# Fitting an antibody to a charged helical surface of XerD

How can one binder accommodate opposite charges and nonpolar side chains lying close together? That is the problem at this site on the site-specific recombinase XerD from Alphaproteobacteria, where helices and loops mix arginine and acidic residues with proline, leucine and methionine. Every structure and outcome here reflects a computer model's view of the interface, and none comes from the laboratory.

Target sequence: MATLPIDRPVSPLRQRMIDDMTMRAMRSRTQHDYVRHVRAFAAFLRRSPDTATAEDVRRFQLHQREHGVGESVINGSVSALRFLFDVTLERPDLSRRPVLAHRPRSCLTY

Starting antibody Fv: VH: QVQLKESGPGLVAPSQSLSITCTVSGFSLTNYAVHWVRQPPGKGLEWLGVIRRRGTAYYNSALMSRLSINRDNSKSQVFLKLNSLQTDDTAIYYCARESLKGIYVFDYWGQGTLVTVSA VL: DIQMTQSPASLSASVGETVTITCRASENIDKYLAWYQHKQGKSPQLLVYNADNLAEGVPSRFSGSGSGTQFSLKINSLQPEDFGSYYCQHHQSSPLTFGGGTKLEIK

Predicted structure:
């Protein structure tokens, strides 16, 4: 399937994140997934993610849960946001703020 | 008051190495990325590279085999080293601070220092 | 690499006139364009970023516009201190590239 071209280039922040991921030899599928999650976060903020606060991250994750976002998607976004804050933005104060969703536990065997 | 000032050797022979120091004041290198840009005589500006606020350096691919950028945060200094000099490395060399309001946007520049590479 | 083509290369104008400098990118850079003023013997100064955001301390007679591949810097009511060179720079991606410059001379 041909990917539909986006007429607009990615933002400079997103391009910097892509460069960071490429330098770390991350696979293109993982890079695509991280970019998708960061786009969702930016859409939530309605401003550049480099202006994010700890409260913004908390509100984003609450928003995900309130809109029925699945746990695997939430956990993917945690990985993407931790990379964005720690590696690309160099904001370690924020990199620990995204919280993993717990997984449903299967029945315990006796 | 934010200031950047470049200090370089002036004249350097071909095949040798160039070392330029950018001394900054009014901000911390741990909070801002610093870029290097040069301008050959009569030509346009060329971006060389950046050292980001946690110390990771990135380079223009055209020069990355010869170029290194390092820093000493305690001295508020950023260092540019360019090896294997050629006469076309003659230029005014600038350091510039990346704005927090826009990635790859330079809000403060040094005055520049001329480096001439000549036999 | 993204090439930036700037025009005119030189421009003469009188105090009080309005001038426009243009910059073309070889590919779509959205709004990620900055303008700098560089007077001989001085440090370059940021005028505009993100195509139309005026940098702090820059007089309101300066304005930027454009998106995609075509951009302009406009200087209304030209003042004597406005002479010098002007450069556009894309800030879309690495490597960063600059226009060839416009030398603005006051008649």
């Amino acid at each position: 399937m041909a990917t539909l071209p986006i007429d607009r280039p990615v933002s400079p922040l997103r391009q910097r994140m892509i460069d960071d991921m490429t330098m770390r030899a991350m696979r293109s599928r993982t890079q695509h997934d991280y970019v998708r999650h960061v786009r969702a976060f930016a859409a939530f903020l309605r401003r550049s993610p480099d202006t994010a606060t700890a409260e913004d991250v908390r509100r984003f994750q609450l928003h995900q849960r309130e809109h029925g976002v699945g746990e695997s998607v939430i956990n993917g976004s945690v990985s993407a946001l931790r990379f964005l804050f720690d590696v690309t933005l160099e904001r370690p104060d924020l990199s620990r703020r995204p919280v993993l969703a717990h997984r449903p536990r299967s029945c315990l065997t006796y | 008051q934010v200031q950047l000032k470049e200090s370089g050797p002036g004249l350097v022979a071909p095949s040798q190495s160039l070392s330029i120091t950018c001394t900054v004041s009014g901000f911390s290198l741990t909070n801002y990325a610093v870029h290097w840009v040069r301008q050959p005589p009569g030509k346009g500006l060329e971006w060389l590279g950046v050292i980001r606020r946690r110390g990771t350096a990135y380079y223009n691919s055209a020069l990355m085999s010869r170029l290194s950028i390092n820093r000493d945060n305690s001295k508020s200094q950023v260092f540019l080293k360019l090896n294997s000099l050629q006469t076309d490395d003659t230029a005014i060399y600038y350091c510039a601070r990346e704005s927090l309001k826009g990635i790859y946007v330079f809000d403060y520049w040094g005055q520049g220092t001329l480096v001439t590479v000549s036999a | 690499d993204i090439q930036m083509t700037q025009s005119p290369a030189s421009l003469s104008a009188s105090v009080g006139e309005t001038v426009t400098i243009t910059c073309r990118a070889s590919e779509n850079i959205d709004k990620y364009l900055a303008w700098y003023q560089h007077k001989q013997g001085k440090s370059p100064q940021l005028l505009v970023y993100n195509a139309d955001n005026l940098a702090e301390g820059v007089p309101s007679r300066f304005s930027g516009s454009g998106s995609g591949t075509q951009f302009s810097l406009k200087i209304n009511s030209l003042q004597p201190e406005d002479f010098g060179s002007y450069y556009c720079q894309h800030h879309q991606s690495s490597p960063l590239t600059f226009g060839g410059g416009t030398k603005l001379e006051i008649k």

Numbering is sequential along each chain. Binder residues carry VH or VL, and residues without a chain label belong to the target. Each trial is built on and compared with the baseline, the best design so far.

## CDR-H2 and the light-chain contacts

Trial 1. How should VH R52H with VL Q92F rank against the baseline?

Result: Far below it in predicted binding. VH R52, in CDR-H2, forms salt bridges with D20 and E90 and hydrogen bonds to the V87 and T88 backbone, despite lying against the like-charged R16. VL Q92, in CDR-L3, rests on P9 and bonds to the V10 backbone. The variant has no reliable pose. Histidine, shorter and mostly neutral, probably cannot span both acids, though either replacement could be responsible.

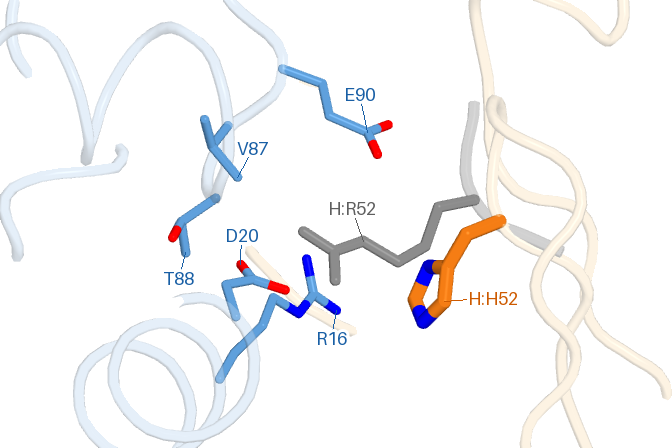
VH R52H beside R16, D20, V87, T88 and E90, with the old side chain gray, the new one orange and target residues blue. Dashes in these pictures mark polar contacts in a single prediction; the discussion ignores those that don't recur across predictions.

Trial 2. Would VH R54K with VL Y32T change binding?

Result: Yes, it is predicted to be much weaker. VH R54 pairs with D86 and hydrogen bonds to its backbone, while its own backbone bonds to E90. VL Y32, in CDR-L1, covers S11 and P12. The variant cannot be placed confidently. Lysine keeps the charge but lacks arginine's broad hydrogen-bonding group, and threonine gives up the ring; both may matter.

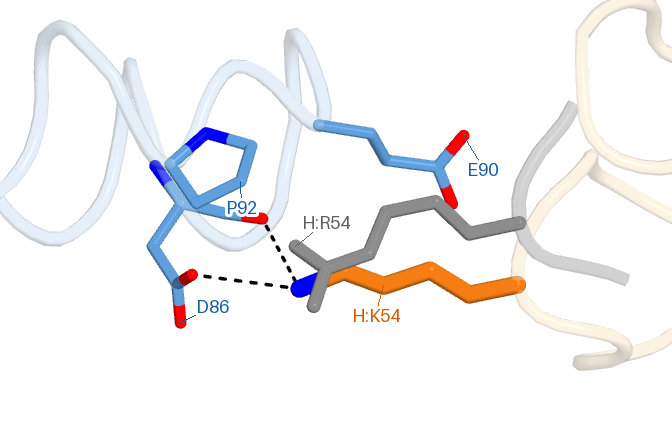
VH R54K near D86, E90 and P92.

Trial 3. Does VH Y58H with VL Y32F outperform the baseline?

Result: No, the model has it underperforming. VH Y58, in CDR-H2, hydrogen bonds to D20 and lies against M23. Histidine may be too short to do both, while phenylalanine removes the hydroxyl of VL Y32. With the new pose uncertain, neither explanation can be checked.

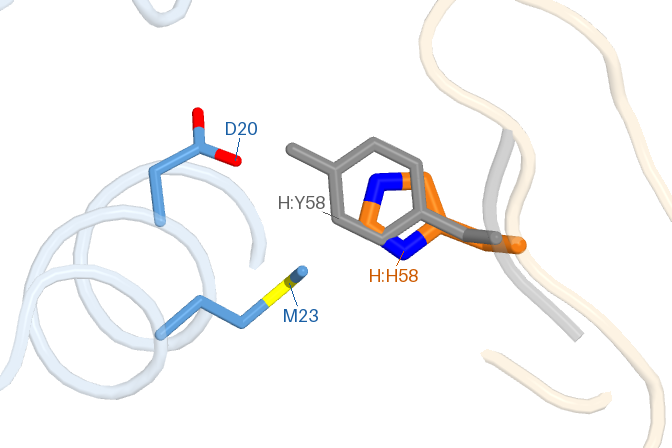
VH Y58H near D20 and M23.

Trial 4. Would VH L100K with VL Q92L be preferred for engaging the target?

Result: Yes, it is predicted to bind better, and both replacements enter the baseline. VL L92 gives up the V10 hydrogen bond but touches P12 as well as P9, plausibly because leucine suits nonpolar proline rings. VL N28 stops packing against P9, and VL Y32 against S11. VH position 100, in CDR-H3, has no steady target contact before or after, yet an indirect contribution remains possible.

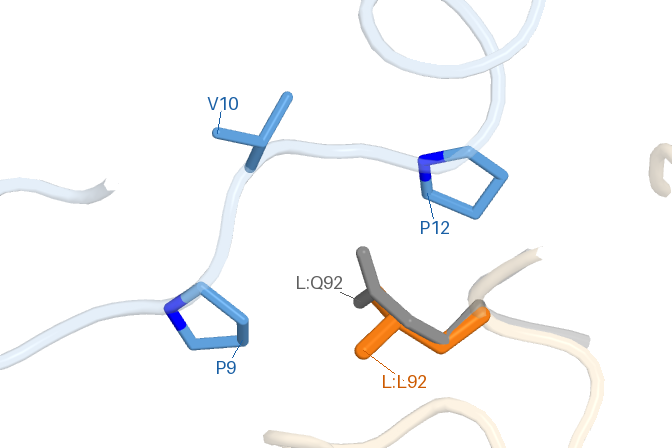
VL Q92L beside P9, V10 and P12.

Trial 5. Where should VL N28L with VL L92W rank?

Result: Far below the baseline in the prediction. Leucine cannot supply a side-chain hydrogen bond, and VL N28, in CDR-L1, bonds to the D7 backbone. Tryptophan may crowd the prolines that VL L92 touches. No dependable pose emerges to distinguish these possibilities.

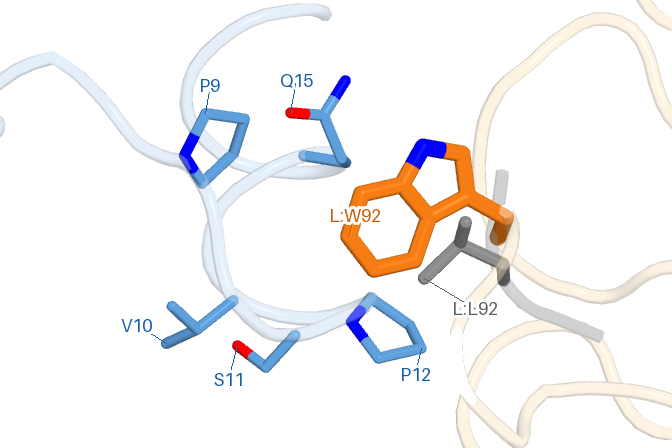
VL L92W among P9, V10, S11, P12 and Q15.

## Around R16, D20, D86 and E90

Trial 6. Would VH R54Y with VH E98D bind any differently?

Result: Yes, much more weakly, according to the model. Tyrosine lacks the charge that pairs VH R54 with D86. VH E98, in CDR-H3, forms a salt bridge with R16, which the shorter aspartate may struggle to reach. The pose is unresolved, so these remain inferences.

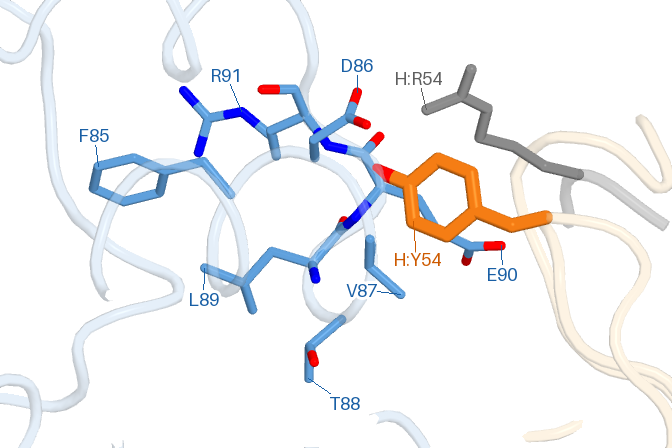
VH R54Y laid onto the earlier design's pose, near D86, V87, T88, L89 and E90.

Trial 7. Is VH R52M with VL L92F an improvement on the baseline?

Result: No, its computed binding is far poorer, and its placement is uncertain. Methionine avoids the repulsion between VH R52 and R16 but cannot form salt bridges with D20 and E90, probably a poor exchange. Phenylalanine also adds bulk where VL L92 meets P9 and P12.

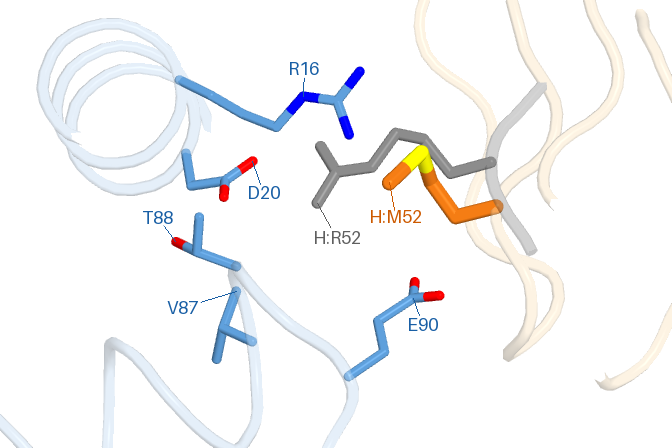
VH R52M near R16, D20, V87, T88 and E90.

Trial 8. Would VH R53I with VH Y58E be the preferred binder?

Result: No, the baseline is expected to bind far better. VH R53, in CDR-H2, pairs with E90 and bonds to the L89 backbone, which an isoleucine side chain cannot do. Glutamate replaces the VH Y58 ring against D19 and M23, and may be repelled by D19 and D20. The model finds no convincing arrangement.

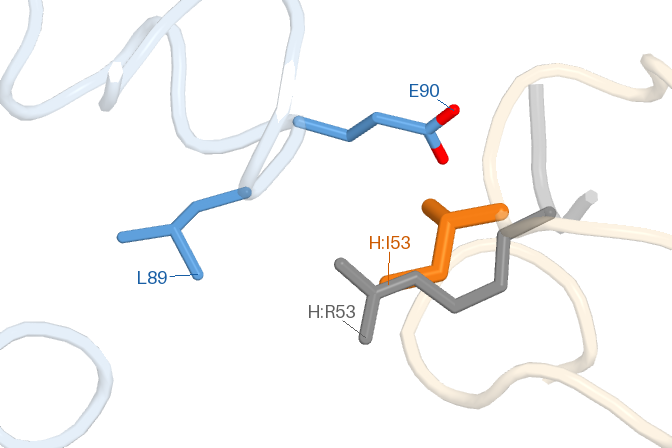
VH R53I beside L89 and E90.

Trial 9. How should VH R52T with VL N28R rank?

Result: Far below the baseline in modelled binding, with no trustworthy pose. Threonine has neither the length nor the charge to link D20 and E90 as VH R52 does. The long arginine may also disturb the backbone bond between VL N28 and D7.

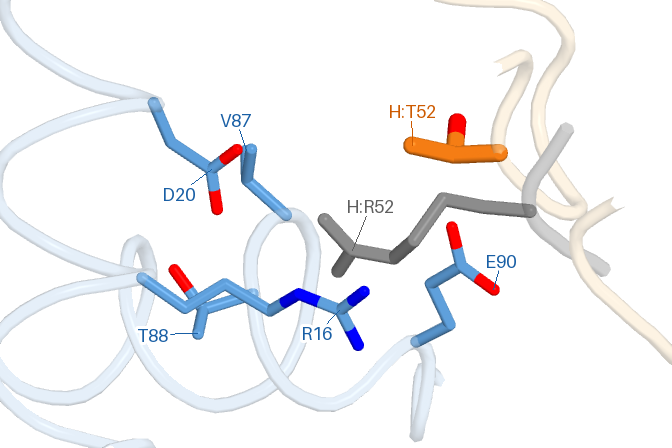
VH R52T near R16, D20, V87, T88 and E90.

Trial 10. Would VH R54K with VH E98Y alter binding?

Result: Yes, the prediction is much weaker binding, without a settled pose. Tyrosine cannot reproduce the salt bridge from VH E98 to R16. Lysine may imitate VH R54 poorly at D86, as suspected in trial 2, but again it is not tested alone.

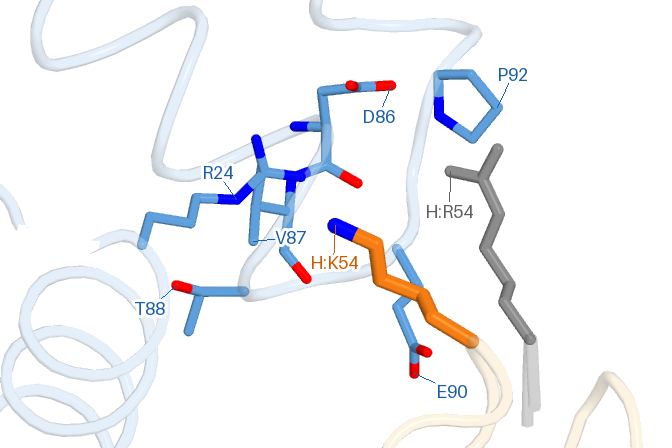
VH R54K laid onto the earlier design's pose, near R24, D86, E90 and P92.

Trial 11. Does VH R53K outperform the baseline?

Result: No, predicted performance is about on par, and the baseline stays. VH K53 still lies against E90 but loses the salt bridge and the L89 backbone bond; VH Y104, in CDR-H3, also leaves R16. Those contacts appear dispensable here, at least with a long, positive side chain still beside E90.

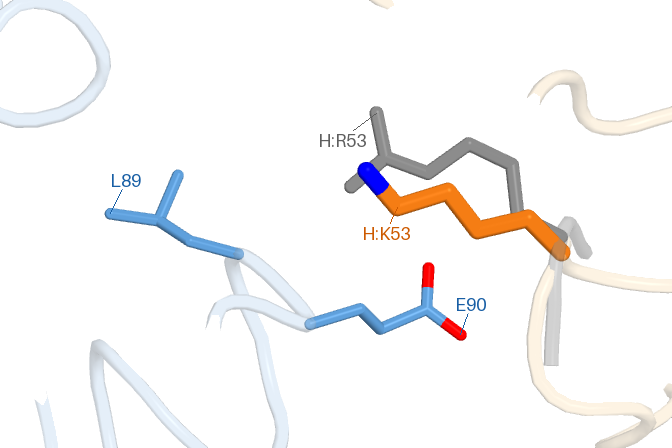
VH R53K beside L89 and E90.

## The P9 loop and neighboring helix

Trial 12. Would VL D30N be preferred for engaging the target?

Result: Yes, it is predicted to bind better and becomes the baseline. VL D30, in CDR-L1, pairs with R8 and touches P9. Asparagine loses that salt bridge, keeps P9 and gains a hydrogen bond to the V10 backbone. Meanwhile, VL L92 exchanges its P9 contact for S11, and VL N28 releases D7. An amide can donate a hydrogen bond where a carboxylate cannot, which may suit this loop better than charge pairing does.

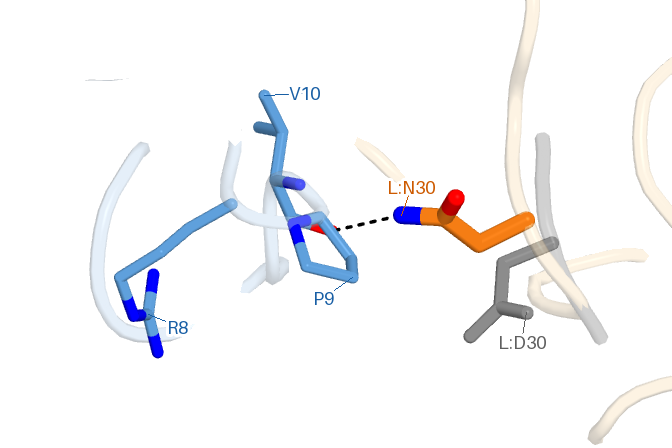
VL D30N beside R8, P9 and V10.

Trial 13. Where should VH Y58W with VL S93Y rank?

Result: Far below the baseline in predicted binding. VH W58 keeps D19 and M23 but loses both the packing and the hydrogen bond with D20. VL Y93, in CDR-L3, touches Q15 just as serine does, and VH R52 gains a bond to the V87 backbone. Losing D20 is a plausible cause, although the added bulk in VL could contribute.

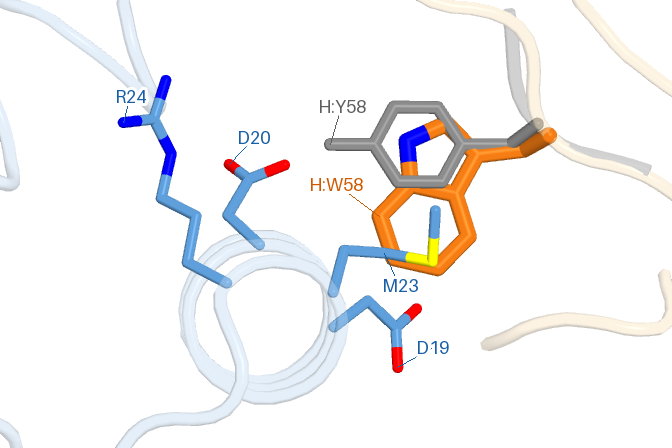
VH Y58W beside D19, D20, M23 and R24.

Trial 14. Would VH I103V with VL L92V bind differently?

Result: Yes, far more weakly in the model. VH I103, in CDR-H3, nestles against P12, L13 and R16, while VL L92 touches S11. Each valine is one carbon smaller, so the pair may leave gaps, but the pose is too uncertain to show them.

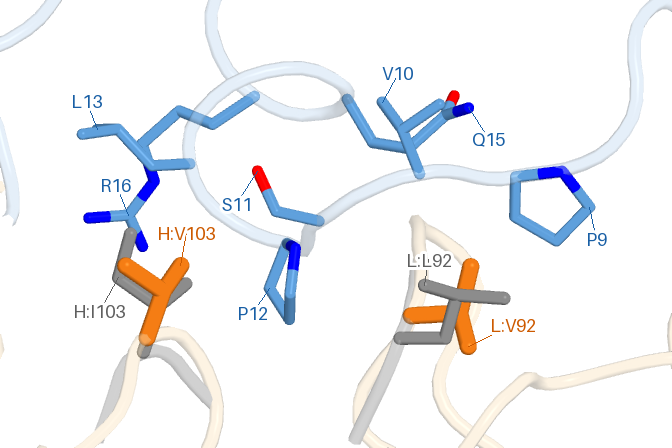
VH I103V and VL L92V near P9, V10, S11, P12, L13, Q15 and R16.

Trial 15. Does VH R52M with VH I103P improve on the baseline?

Result: No, it is predicted to fall far short and cannot be positioned reliably. Methionine again removes the charge that VH R52 offers D20 and E90. Proline may reshape CDR-H3 and undo the fit of VH I103 against P12, L13 and R16.

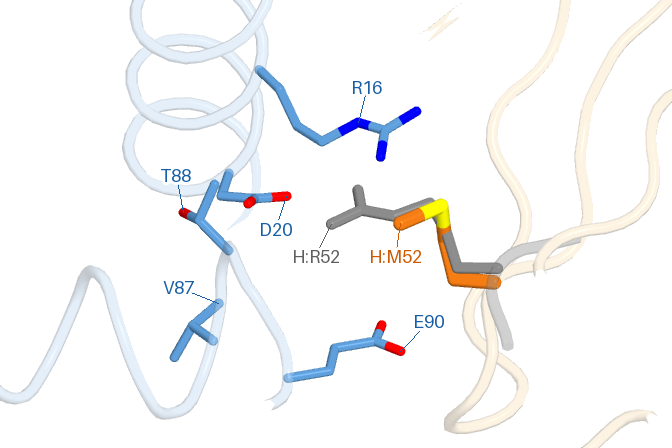
VH R52M beside R16, D20, V87, T88 and E90.

## The acidic patches and surrounding loops

Trial 16. Would VH V34I with VH R53K be the preferred binder?

Result: Yes, its computed binding is better, and both replacements are carried forward. VH K53 keeps touching E90 but loses the salt bridge and the bonds to the L89 and E90 backbone. VH R52 stops packing against E90. VH position 34, in CDR-H1, has no steady target contact with either side chain, so the contacts do not explain the gain. Since VH R53K alone is neutral in trial 11, VH I34 may help through internal packing, though that comparison uses an earlier baseline.

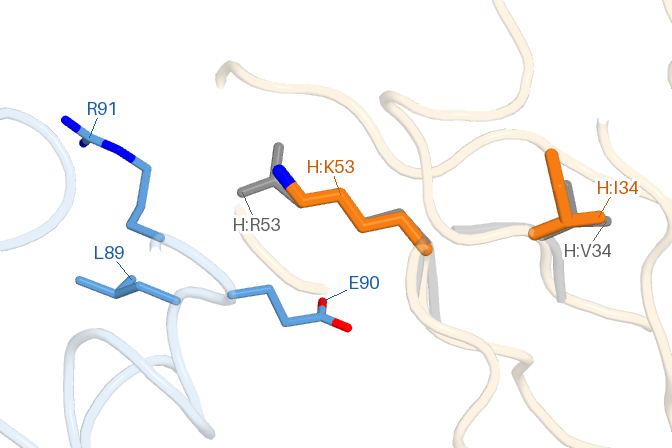
VH R53K and VH V34I, with target residues L89, E90 and R91.

Trial 17. How should VH Y58R with VL H91F rank?

Result: Far below the baseline in the prediction. VH R58 only grazes D19, losing M23 and the D20 hydrogen bond. VL F91, in CDR-L3, sits against P12, which histidine only brushes, but VH R52 loses its E90 salt bridge and VL N30 leaves P9. Positive charge seems no substitute for tyrosine's fit, although the VL replacement may share the blame.

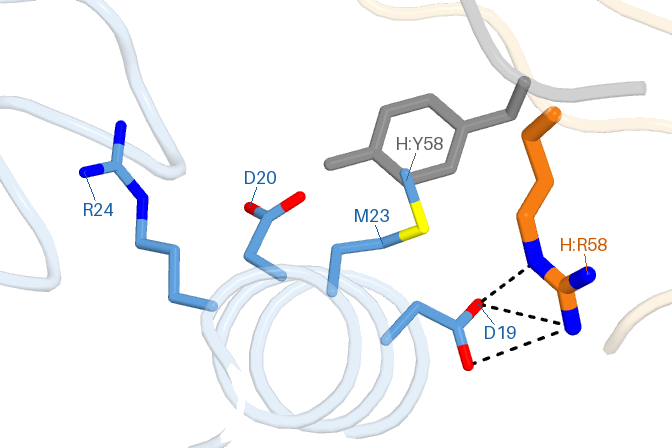
VH Y58R near D19, D20, M23 and R24.

Trial 18. Would VH R52Q with VH R54K change binding?

Result: Yes, it is expected to be much weaker, and no clear pose is found. Glutamine can hydrogen bond but cannot replace the salt bridges from VH R52 to D20 and E90. Lysine may also fit less well than VH R54 among D86, E90 and P92.

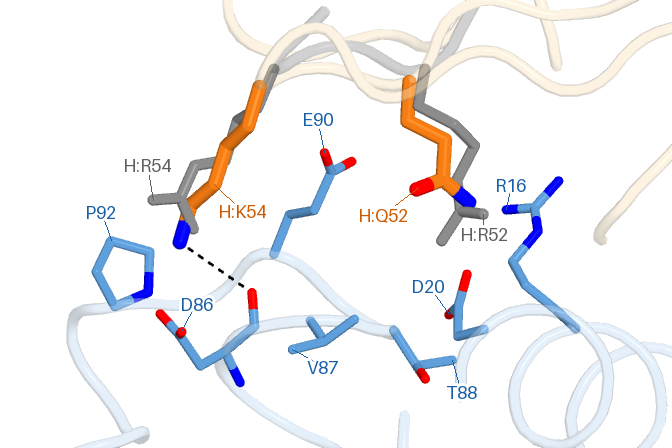
VH R52Q and VH R54K near R16, D20, D86, V87, T88, E90 and P92.

## What this target wants from a binder

The best design comes from trial 16 and carries VH V34I, VH R53K, VH L100K, VL D30N and VL Q92L. It is predicted to bind far better than the start, with moderate confidence in the modelled interface.

Final sequence: VH: QVQLKESGPGLVAPSQSLSITCTVSGFSLTNYAIHWVRQPPGKGLEWLGVIRKRGTAYYNSALMSRLSINRDNSKSQVFLKLNSLQTDDTAIYYCARESKKGIYVFDYWGQGTLVTVSA VL: DIQMTQSPASLSASVGETVTITCRASENINKYLAWYQHKQGKSPQLLVYNADNLAEGVPSRFSGSGSGTQFSLKINSLQPEDFGSYYCQHHLSSPLTFGGGTKLEIK

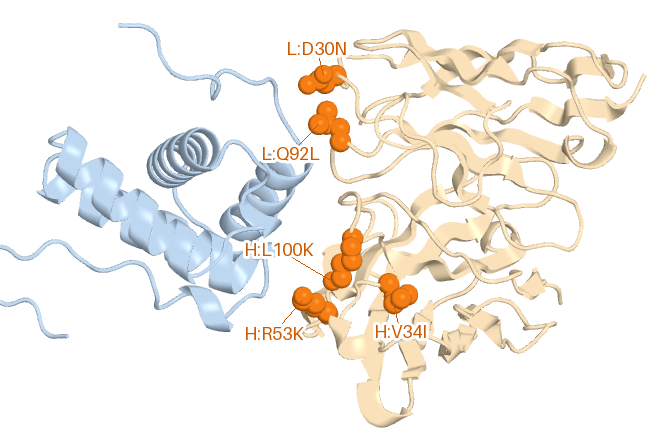
The whole final complex, with the target pale blue, the binder pale orange and side chains that differ from the start shown as orange spheres.

On the charged surface, the predictions favor VH R52 bridging D20 and E90, VH R54 pairing with D86, and VH E98 pairing with R16. They also favor VH Y58, which combines a ring against D19 and M23 with a hydrogen bond to D20, and VH I103 against P12, L13 and R16. VH position 53 accepts arginine or lysine.

Along the P9 loop, the predictions favor a neutral amide at VL position 30, the only gain traced to a single replacement. VL L92 lies against V10 and S11 in the final model, with the VL Y32 ring on S11 and P12. VH I34 and VH K100 accompany gains without steady target contacts.

The predictions discourage replacing VH R52, VH R54 or VH Y58, shortening VH E98 or VH I103, and putting an aromatic residue or valine at VL position 92. All of those changes are tested in pairs, so the warning is firmest where several different combinations point the same way.